The starting design is an 82-residue helical minibinder set against a bacterial protein, the transcription regulator PadR N-terminal domain-containing protein. Every structure and binding outcome described here is a prediction from modeled complexes, not a measurement.

Target sequence: MRATSQFKKGALEMCVLDLVSKRDRYGYELTQIVNSFFSITEGALYPVLRRLVKEEYCYTYMKESPDGPSRKYYSITKSGEKYLRTLQADWKEFIVEVNKLMEEE

Starting binder sequence: SIKRYLSLLLFYSIRLRRAAKAGDFKEAKRVLKKGRKVYRKLKRMVENGSEDEKRAFEKAKKAFRNAIILMLLKEEFYKMAQ

In silico complex, binder last:
């Protein structure tokens, strides 16, 4: 129960960090991907992004494109990678709890 | 029959996902209770089922579990937005 509750609060952080760990991504791109999985608004995601930067799990930089607007990109830090690994471990425990919930009377 | 319970579990999985996406967590939890009853009966029935029936059960189990995961995460995201 406690592990499940704590993980749910970090679920968006895990998703964002996993996506960014694969390659740097810009903010709107992240909102589109996460919304496709969870049907959440941009208003719900940007506070998560702001927190990840504040905690130094990500940093940002601007990148210009010859054919498009300059965009703010997010890059994962080494501390972000460590945090992601803890979230992934918590995900495994969360799945165990969901399996138990299926069995409860 | 096993086929009937497979269809019921998938039906409840779809309803659960729909309720969760709509933010109707009272309905989602109501559907979850019904789905768990079906899941438990189906699991027992499949113990003596064919290999095809066991494979179909594992797919239906995964669909139901994924619907539960969505419900739990959506409920938390809703709370975060408050």
């Amino acid at each position: 129960m406690r592990a499940t509750s704590q993980f749910k609060k970090g679920a968006l952080e895990m998703c964002v960090l996993d996506l960014v760990s694969k390659r740097d991504r810009y903010g709107y791109e992240l909102t589109q991907i996460v919304n496709s999985f969870f049907s959440i608004t941009e208003g719900a995601l940007y506070p998560v992004l702001r927190r990840l930067v504040k905690e130094e799990y990500c940093y940002t930089y601007m990148k210009e494109s010859p054919d498009g607007p300059s965009r703010k990109y997010y890059s994962i830090t080494k501390s972000g990678e460590k945090y992601l690994r803890t979230l992934q471990a918590d995900w495994k425990e969360f799945i165990v709890e969901v399996n138990k919930l299926m069995e409860e009377e | 029959s096993i086929k009937r319970y497979l269809s019921l579990l998938l039906f409840y999985s779809i309803r659960l996902r729909r309720a969760a996406k709509a933010g109707d967590f009272k309905e989602a939890k109501r559907v979850l209770k019904k789905g768990r009853k079906v899941y438990r009966k189906l699991k027992r029935m499949v113990e003596n089922g064919s290999e095809d029936e066991k494979r179909a059960f594992e797919k239906a189990k995964k669909a139901f579990r994924n619907a539960i995961i969505l419900m739990l995460l959506k409920e938390e995201f809703y709370k975060m937005a408050q």

The binder's third helix lies along the target helix that carries Trp91, Phe94, Val98 and Met102. Its far end reaches the target's Lys8, Ala11 and Leu12 and a loop containing Phe38 and Ser39. The binder's second helix meets the target's acidic tail, Glu103 to Glu105, mainly through basic side chains.

## Candidate 1: positions 58, 69, 72 and 74

With Glu58 to Arg, Ile69 to Met, Leu72 to Ala and Lys74 to Leu, the binder is predicted to hold the target far less firmly than the starting design does. Originally, Ile69 and Leu72 rest against target Phe94, Lys74 hydrogen-bonds to the target loop, and Glu58 has no steady partner. The variant cannot be placed reliably, and no single change can be blamed. The starting design remains the current lead.

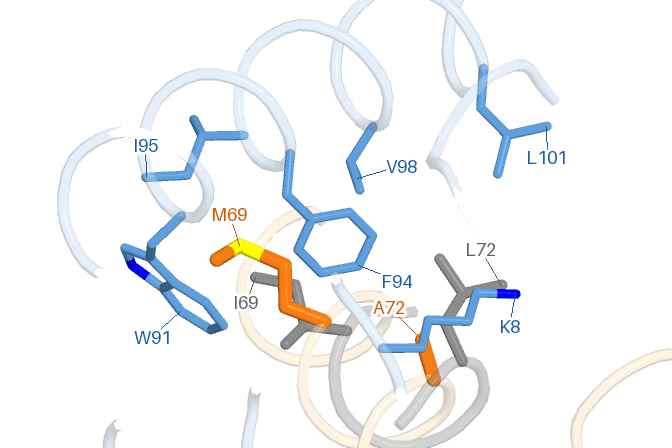
Ile69 to Met and Leu72 to Ala near target Trp91, Phe94 and Val98, with old side chains gray, new ones orange and target residues blue. In every panel, a dashed line is a polar contact in that particular model; the text follows the consensus of the predictions, so the two can differ.

## Candidate 2: position 65

For the Arg65 to Asn variant, predicted binding deteriorates sharply. Arginine hydrogen-bonds to target Asn99 and lies against Met102, whereas asparagine yields no dependable complex. It can also form hydrogen bonds, so the missing property is probably reach, positive charge or both.

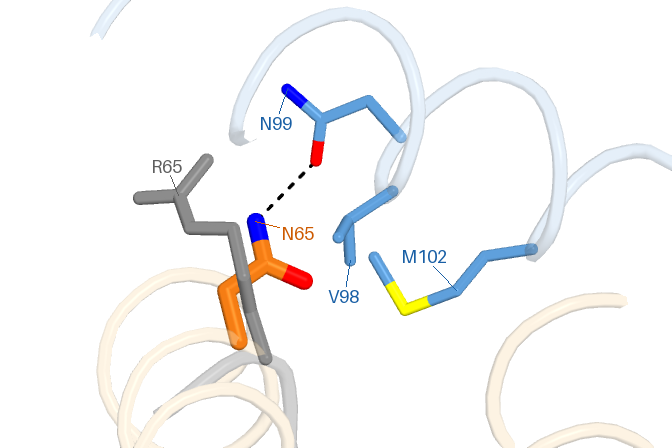
Arg65 to Asn beside target Val98, Asn99 and Met102.

## Candidate 3: positions 61, 64, 73 and 74

Think of Lys61 to His, Phe64 to Met, Leu73 to Phe and Lys74 to Leu as a large downgrade to predicted binding. In the current lead, Lys61 and Phe64 touch target Met102, Leu73 sits among target Lys8, Phe38 and Phe94, and Lys74 engages the loop. Several patches change together and the variant's placement is uncertain, leaving the cause open.

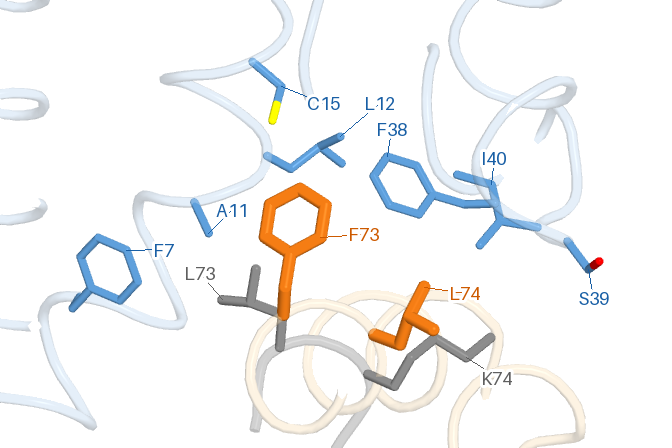
Leu73 to Phe and Lys74 to Leu near target Ala11, Phe38 and Ser39.

## Candidate 4: position 74

Modeled binding by the Lys74 to Trp variant trails far behind that of the current lead. Lysine hydrogen-bonds to the backbone of target Phe38 and Ser39, while with tryptophan the binder finds no convincing position. A bulky, rigid ring may be unable to approach the loop as a slender polar chain does.

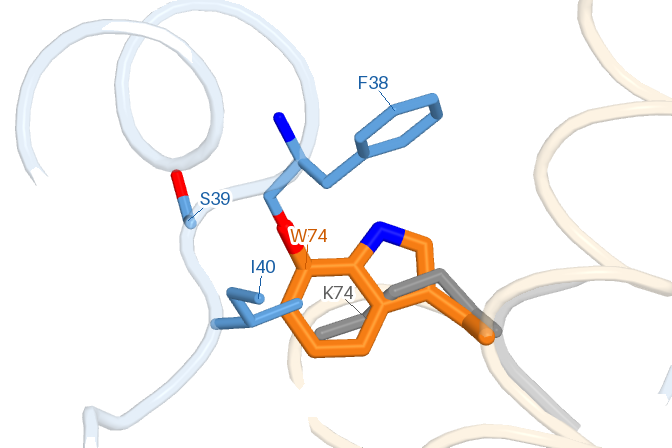
Lys74 to Trp beside target Phe38, Ser39 and Ile40.

## Candidate 5: positions 36, 59, 76 and 77

With Arg36 to Met, Lys59 to Leu, Glu76 to Lys and Phe77 to Glu, the binder is expected to hold the target much less firmly. No reliable complex emerges, but the old contacts suggest hazards. Methionine cannot reproduce Arg36's hydrogen bonds to the target backbone, Lys76 would face target Lys8 and Lys9, and Glu77 would bring charge to a nonpolar patch. Lys59 has no lasting contact to lose.

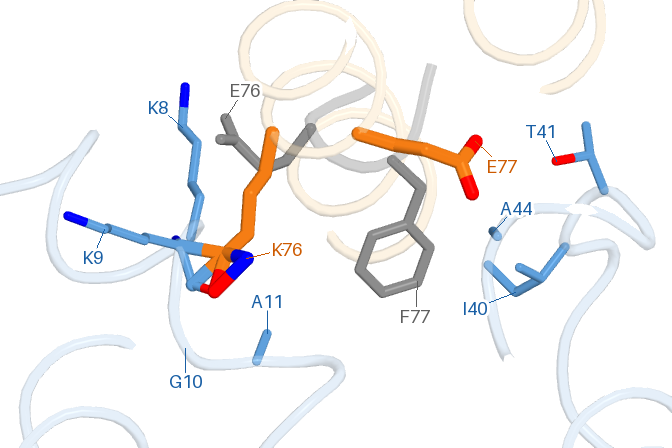
Phe77 to Glu and Glu76 to Lys near target Lys8, Lys9, Ala11 and Ile40.

## Candidate 6: positions 39, 68, 69 and 78

For the variant combining Tyr39 to Phe, Ile68 to Val, Ile69 to Val and Tyr78 to Asn, predicted binding improves. Position 39 loses its hydrogen bond to target Glu103 but still lies against that residue and Met102. Both valines keep target Val98, although Val68 gives up Met102 and Val69 gives up Ile95. Position 78 has no steady contact before or after.

Elsewhere, binder Arg40, Arg65 and Lys74 gain packing against target Glu103, Ile95 and Ser39, respectively, and Lys74 loses its hydrogen bond to Phe38. Smaller side chains may let the helices settle differently, but the credit cannot be divided. All four changes enter the current lead.

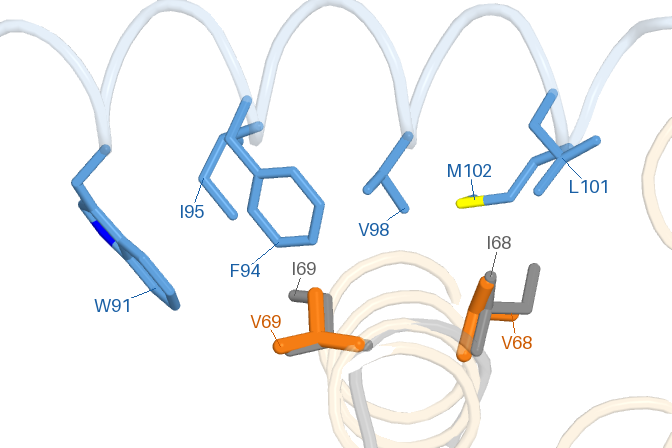
Ile69 to Val and Ile68 to Val facing target Trp91, Phe94, Val98 and Met102.

## Candidate 7: position 32

Think of Leu32 to Phe as an upgrade to predicted binding. Leucine makes no consistent contact, but the larger ring reaches target Leu101, plausibly burying more nonpolar surface. Binder Phe39 meanwhile loses touch with target Glu103. The change is carried forward.

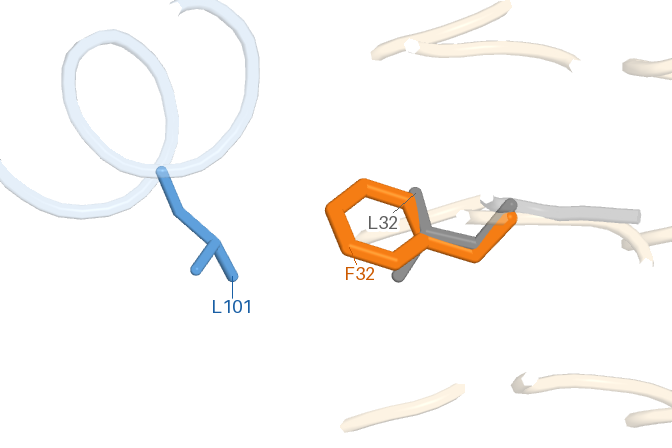
Leu32 to Phe beside target Leu101.

## Candidate 8: positions 39, 68, 69 and 77

Computed binding by the variant with Phe39 to Tyr, Val68 to Ile, Val69 to Met and Phe77 to Met trails that of the current lead. Tyr39 recovers the hydrogen bond to target Glu103, and Ile68 and Met69 regain target Met102 and Ile95. However, Met77 misses target Ala11, and binder Glu76 and Met80 lose target Lys9 and Leu12. Loosening at this end may outweigh the gains, though no change is isolated.

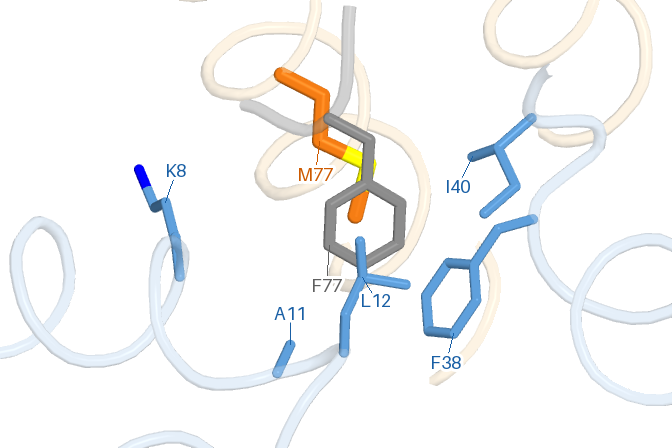
Phe77 to Met among target Ala11, Leu12, Phe38 and Ile40.

## Candidate 9: position 77

With Phe77 to Gln, the binder is predicted to hold the target far less firmly. The ring nestles among target Ala11, Leu12, Phe38 and Ile40, whereas glutamine keeps none of these partners. Binder Leu73 and Lys74 also shed contacts, suggesting that hydrophobic packing here seats the neighboring turn of helix.

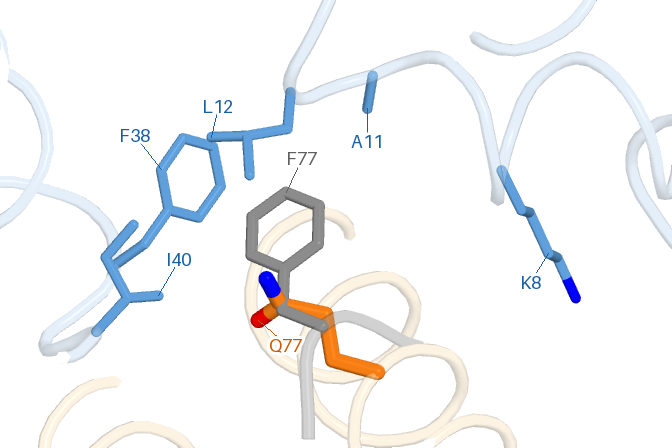
Phe77 to Gln near target Ala11, Leu12, Phe38 and Ile40.

## Candidate 10: positions 39, 43, 65 and 73

For the variant with Phe39 to Trp, Lys43 to Ala, Arg65 to Lys and Leu73 to Glu, modeled binding deteriorates severely. Its arrangement is unresolved, so any explanation is tentative. Alanine cannot keep Lys43's salt bridge to target Glu103, and Glu73 would put charge against target Phe38 and Phe94. The other changes both alter side chains touching target Met102.

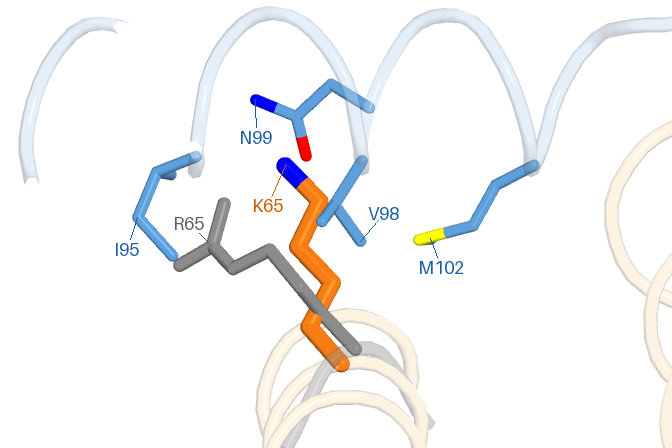
Arg65 to Lys, laid onto the earlier design's pose, near target Asn99 and Met102.

## Candidate 11: position 69

Think of Val69 to Ile as roughly neutral for predicted binding. Isoleucine keeps target Trp91, Phe94 and Val98 and adds Ile95, while binder Met80 loses target Leu12. Either branched side chain seems to suit this surface, and the current lead keeps valine.

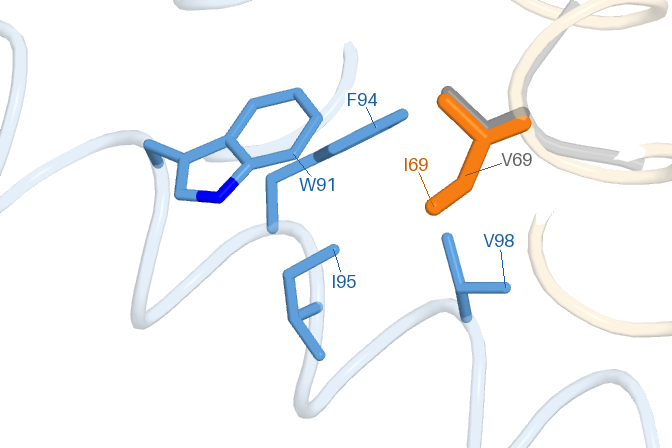
Val69 to Ile against target Trp91, Phe94, Ile95 and Val98.

## Candidate 12: positions 36, 70, 76 and 77

Predicted binding by the variant with Arg36 to Val, Leu70 to Lys, Glu76 to Phe and Phe77 to Arg falls far short of the current lead's. No trustworthy placement results. Leu70 and Phe77 normally touch target Phe38, where charged replacements are probably unwelcome. Arg36's hydrogen-bonding group and the negative charge beside target Lys8 and Lys9 disappear too.

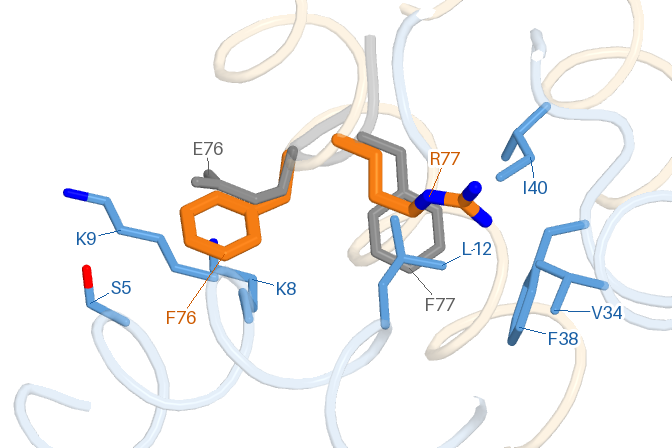
Glu76 to Phe and Phe77 to Arg, laid onto the earlier design's pose, near target Lys8, Leu12 and Phe38.

## Candidate 13: positions 70, 73, 76 and 77

With Leu70 to Pro, Leu73 to Glu, Glu76 to Gln and Phe77 to Ser, the binder is expected to hold the target much more weakly. The changes strip away hydrophobic side chains surrounding target Phe38, and proline may distort the binder's third helix. Without a credible model of the complex, these effects cannot be separated.

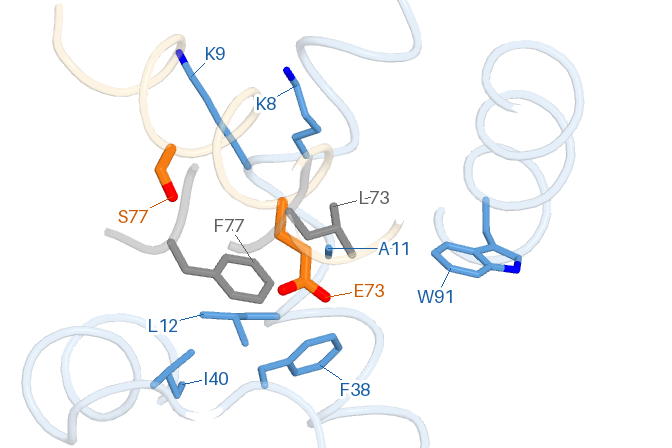
Phe77 to Ser and Leu73 to Glu, laid onto the earlier design's pose, near target Ala11, Leu12 and Phe38.

## Candidate 14: position 77

For the Phe77 to Tyr variant, computed binding deteriorates. Tyrosine hydrogen-bonds to the backbone of target Lys8 and Leu12 and still leans on Leu12, but leaves Ala11, Phe38 and Ile40. The new bonds apparently fail to repay the lost nonpolar packing.

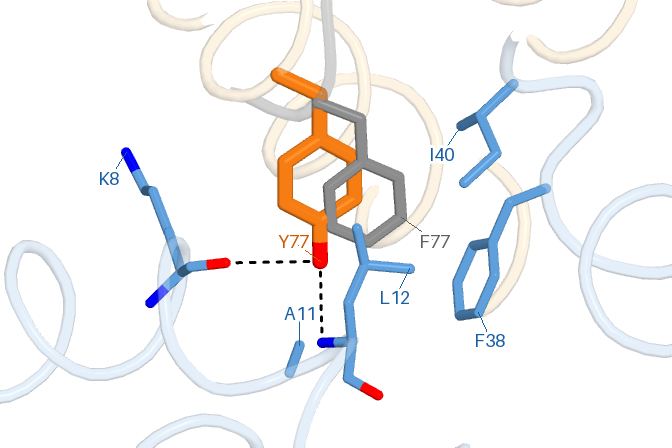
Phe77 to Tyr beside target Lys8, Leu12 and Phe38.

## Candidate 15: position 14

Think of Ile14 to Ala as an essentially neutral change for modeled binding. This position on the binder's first helix has no steady target contact with either side chain, which probably explains the indifference. Isoleucine stays.

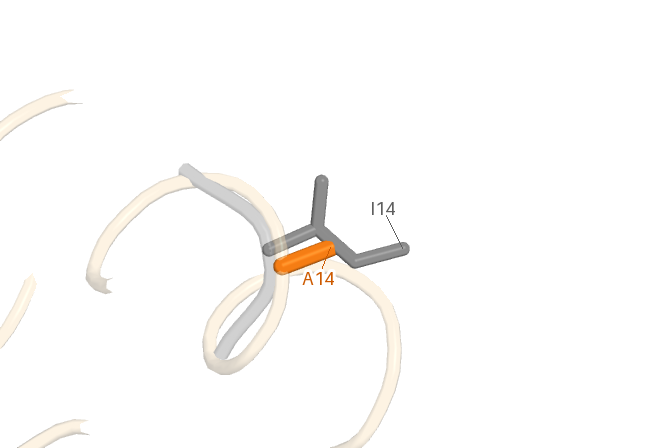
Ile14 to Ala, with no target residue close enough to draw.

## Candidate 16: position 74

Predicted binding by the Lys74 to Gln variant surpasses that of the current lead. Glutamine keeps the packing and backbone hydrogen bond at target Ser39 but releases Phe38 and Ile40, while binder Lys21 now reaches Phe38. A flexible hydrogen-bonding chain apparently suffices without a charge, although the contacts do not fully explain the gain. Gln74 joins the current lead.

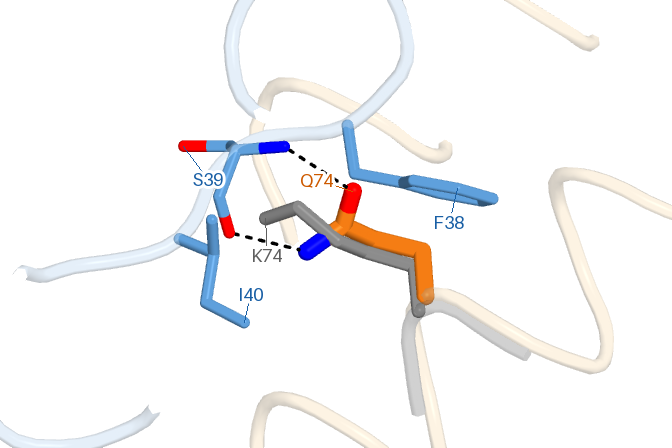
Lys74 to Gln beside target Phe38, Ser39 and Ile40.

## Candidate 17: position 77

With Phe77 to Asp, the binder is predicted to hold the target far less firmly. Aspartate forms a salt bridge with target Lys8 but abandons Ala11, Leu12 and Phe38, and binder Leu73 loses target Ala11 and Phe94. An ion pair seems a poor exchange for covering this hydrophobic patch.

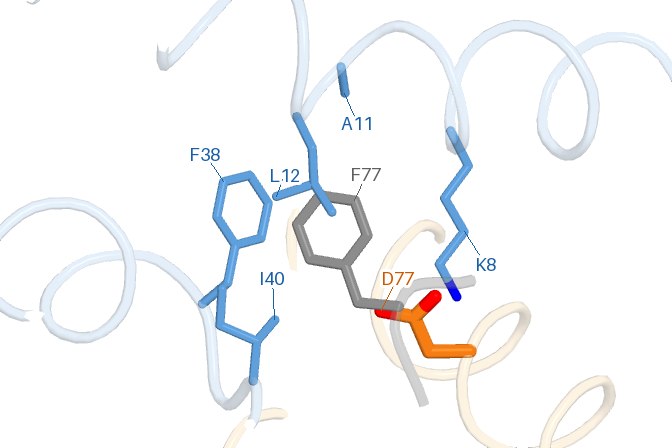
Phe77 to Asp near target Lys8, Ala11, Leu12 and Phe38.

## Candidate 18: position 65

For the Arg65 to Lys variant, predicted binding persists about unchanged. Lysine preserves the hydrogen bond to target Asn99 and the contact with Met102, and adds Val98. Unlike asparagine, it is long and positively charged, which probably lets it substitute. Arginine is retained.

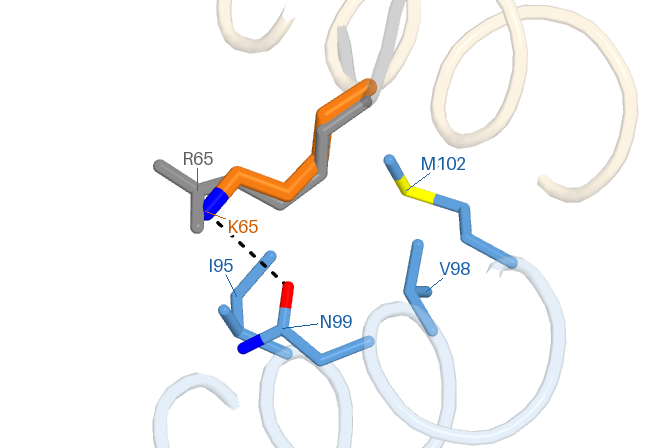
Arg65 to Lys beside target Val98, Asn99 and Met102.

## Candidate 19: positions 36, 61, 68 and 76

Think of Arg36 to Lys, Lys61 to Asn, Val68 to Ile and Glu76 to Asp as a large downgrade to expected binding. Lys36 keeps the backbone hydrogen bond to target Glu104 but not to Leu101. Asp76 gains a salt bridge to target Lys8 while losing Lys9, Ile68 adds target Met102, and position 61 only grazes the target either way. Binder Leu73 also slips off target Phe94. These mixed shifts do not clearly account for so large a decline.

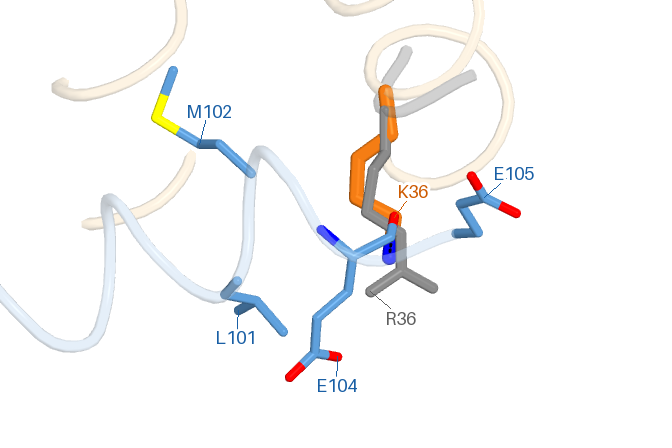
Arg36 to Lys near target Leu101, Met102 and Glu104.

## The resulting design

The best design is candidate 16, predicted to bind far better than the start. It carries Leu32 to Phe, Tyr39 to Phe, Ile68 to Val, Ile69 to Val, Lys74 to Gln and Tyr78 to Asn, and its interface is modeled with confidence.

Final binder sequence: SIKRYLSLLLFYSIRLRRAAKAGDFKEAKRVFKKGRKVFRKLKRMVENGSEDEKRAFEKAKKAFRNAVVLMLLQEEFNKMAQ

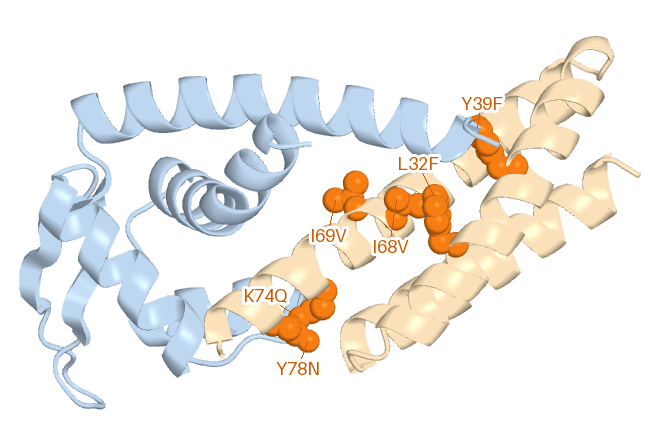
The final complex, with the target pale blue, the binder pale orange and side chains that differ from the start as orange spheres.

## What this target wants

The predictions favor phenylalanine at binder position 77, against target Ala11, Leu12 and Phe38, and at 32, where it reaches target Leu101. They favor a long basic side chain at 65 for target Asn99, and a flexible polar one at 74 for the backbone of target Ser39, with glutamine the best tried. At 69, valine and isoleucine serve about equally against target Trp91, Phe94 and Val98.

Other preferences are less certain because they rest on modeled contacts and combined changes. Nonpolar binder residues at 39, 64, 68, 70, 72 and 73 cover target Met102, Val98, Phe94 and Phe38. Binder Arg36, Arg40 and Lys43 complement the acidic tail, and Glu76 lies beside target Lys8 and Lys9.

The predictions argue against polar or charged replacements at binder position 77, a short neutral chain at 65 and a bulky ring at 74. At the patch around target Leu12, they favor keeping hydrophobic packing over trading it for a new hydrogen bond or salt bridge.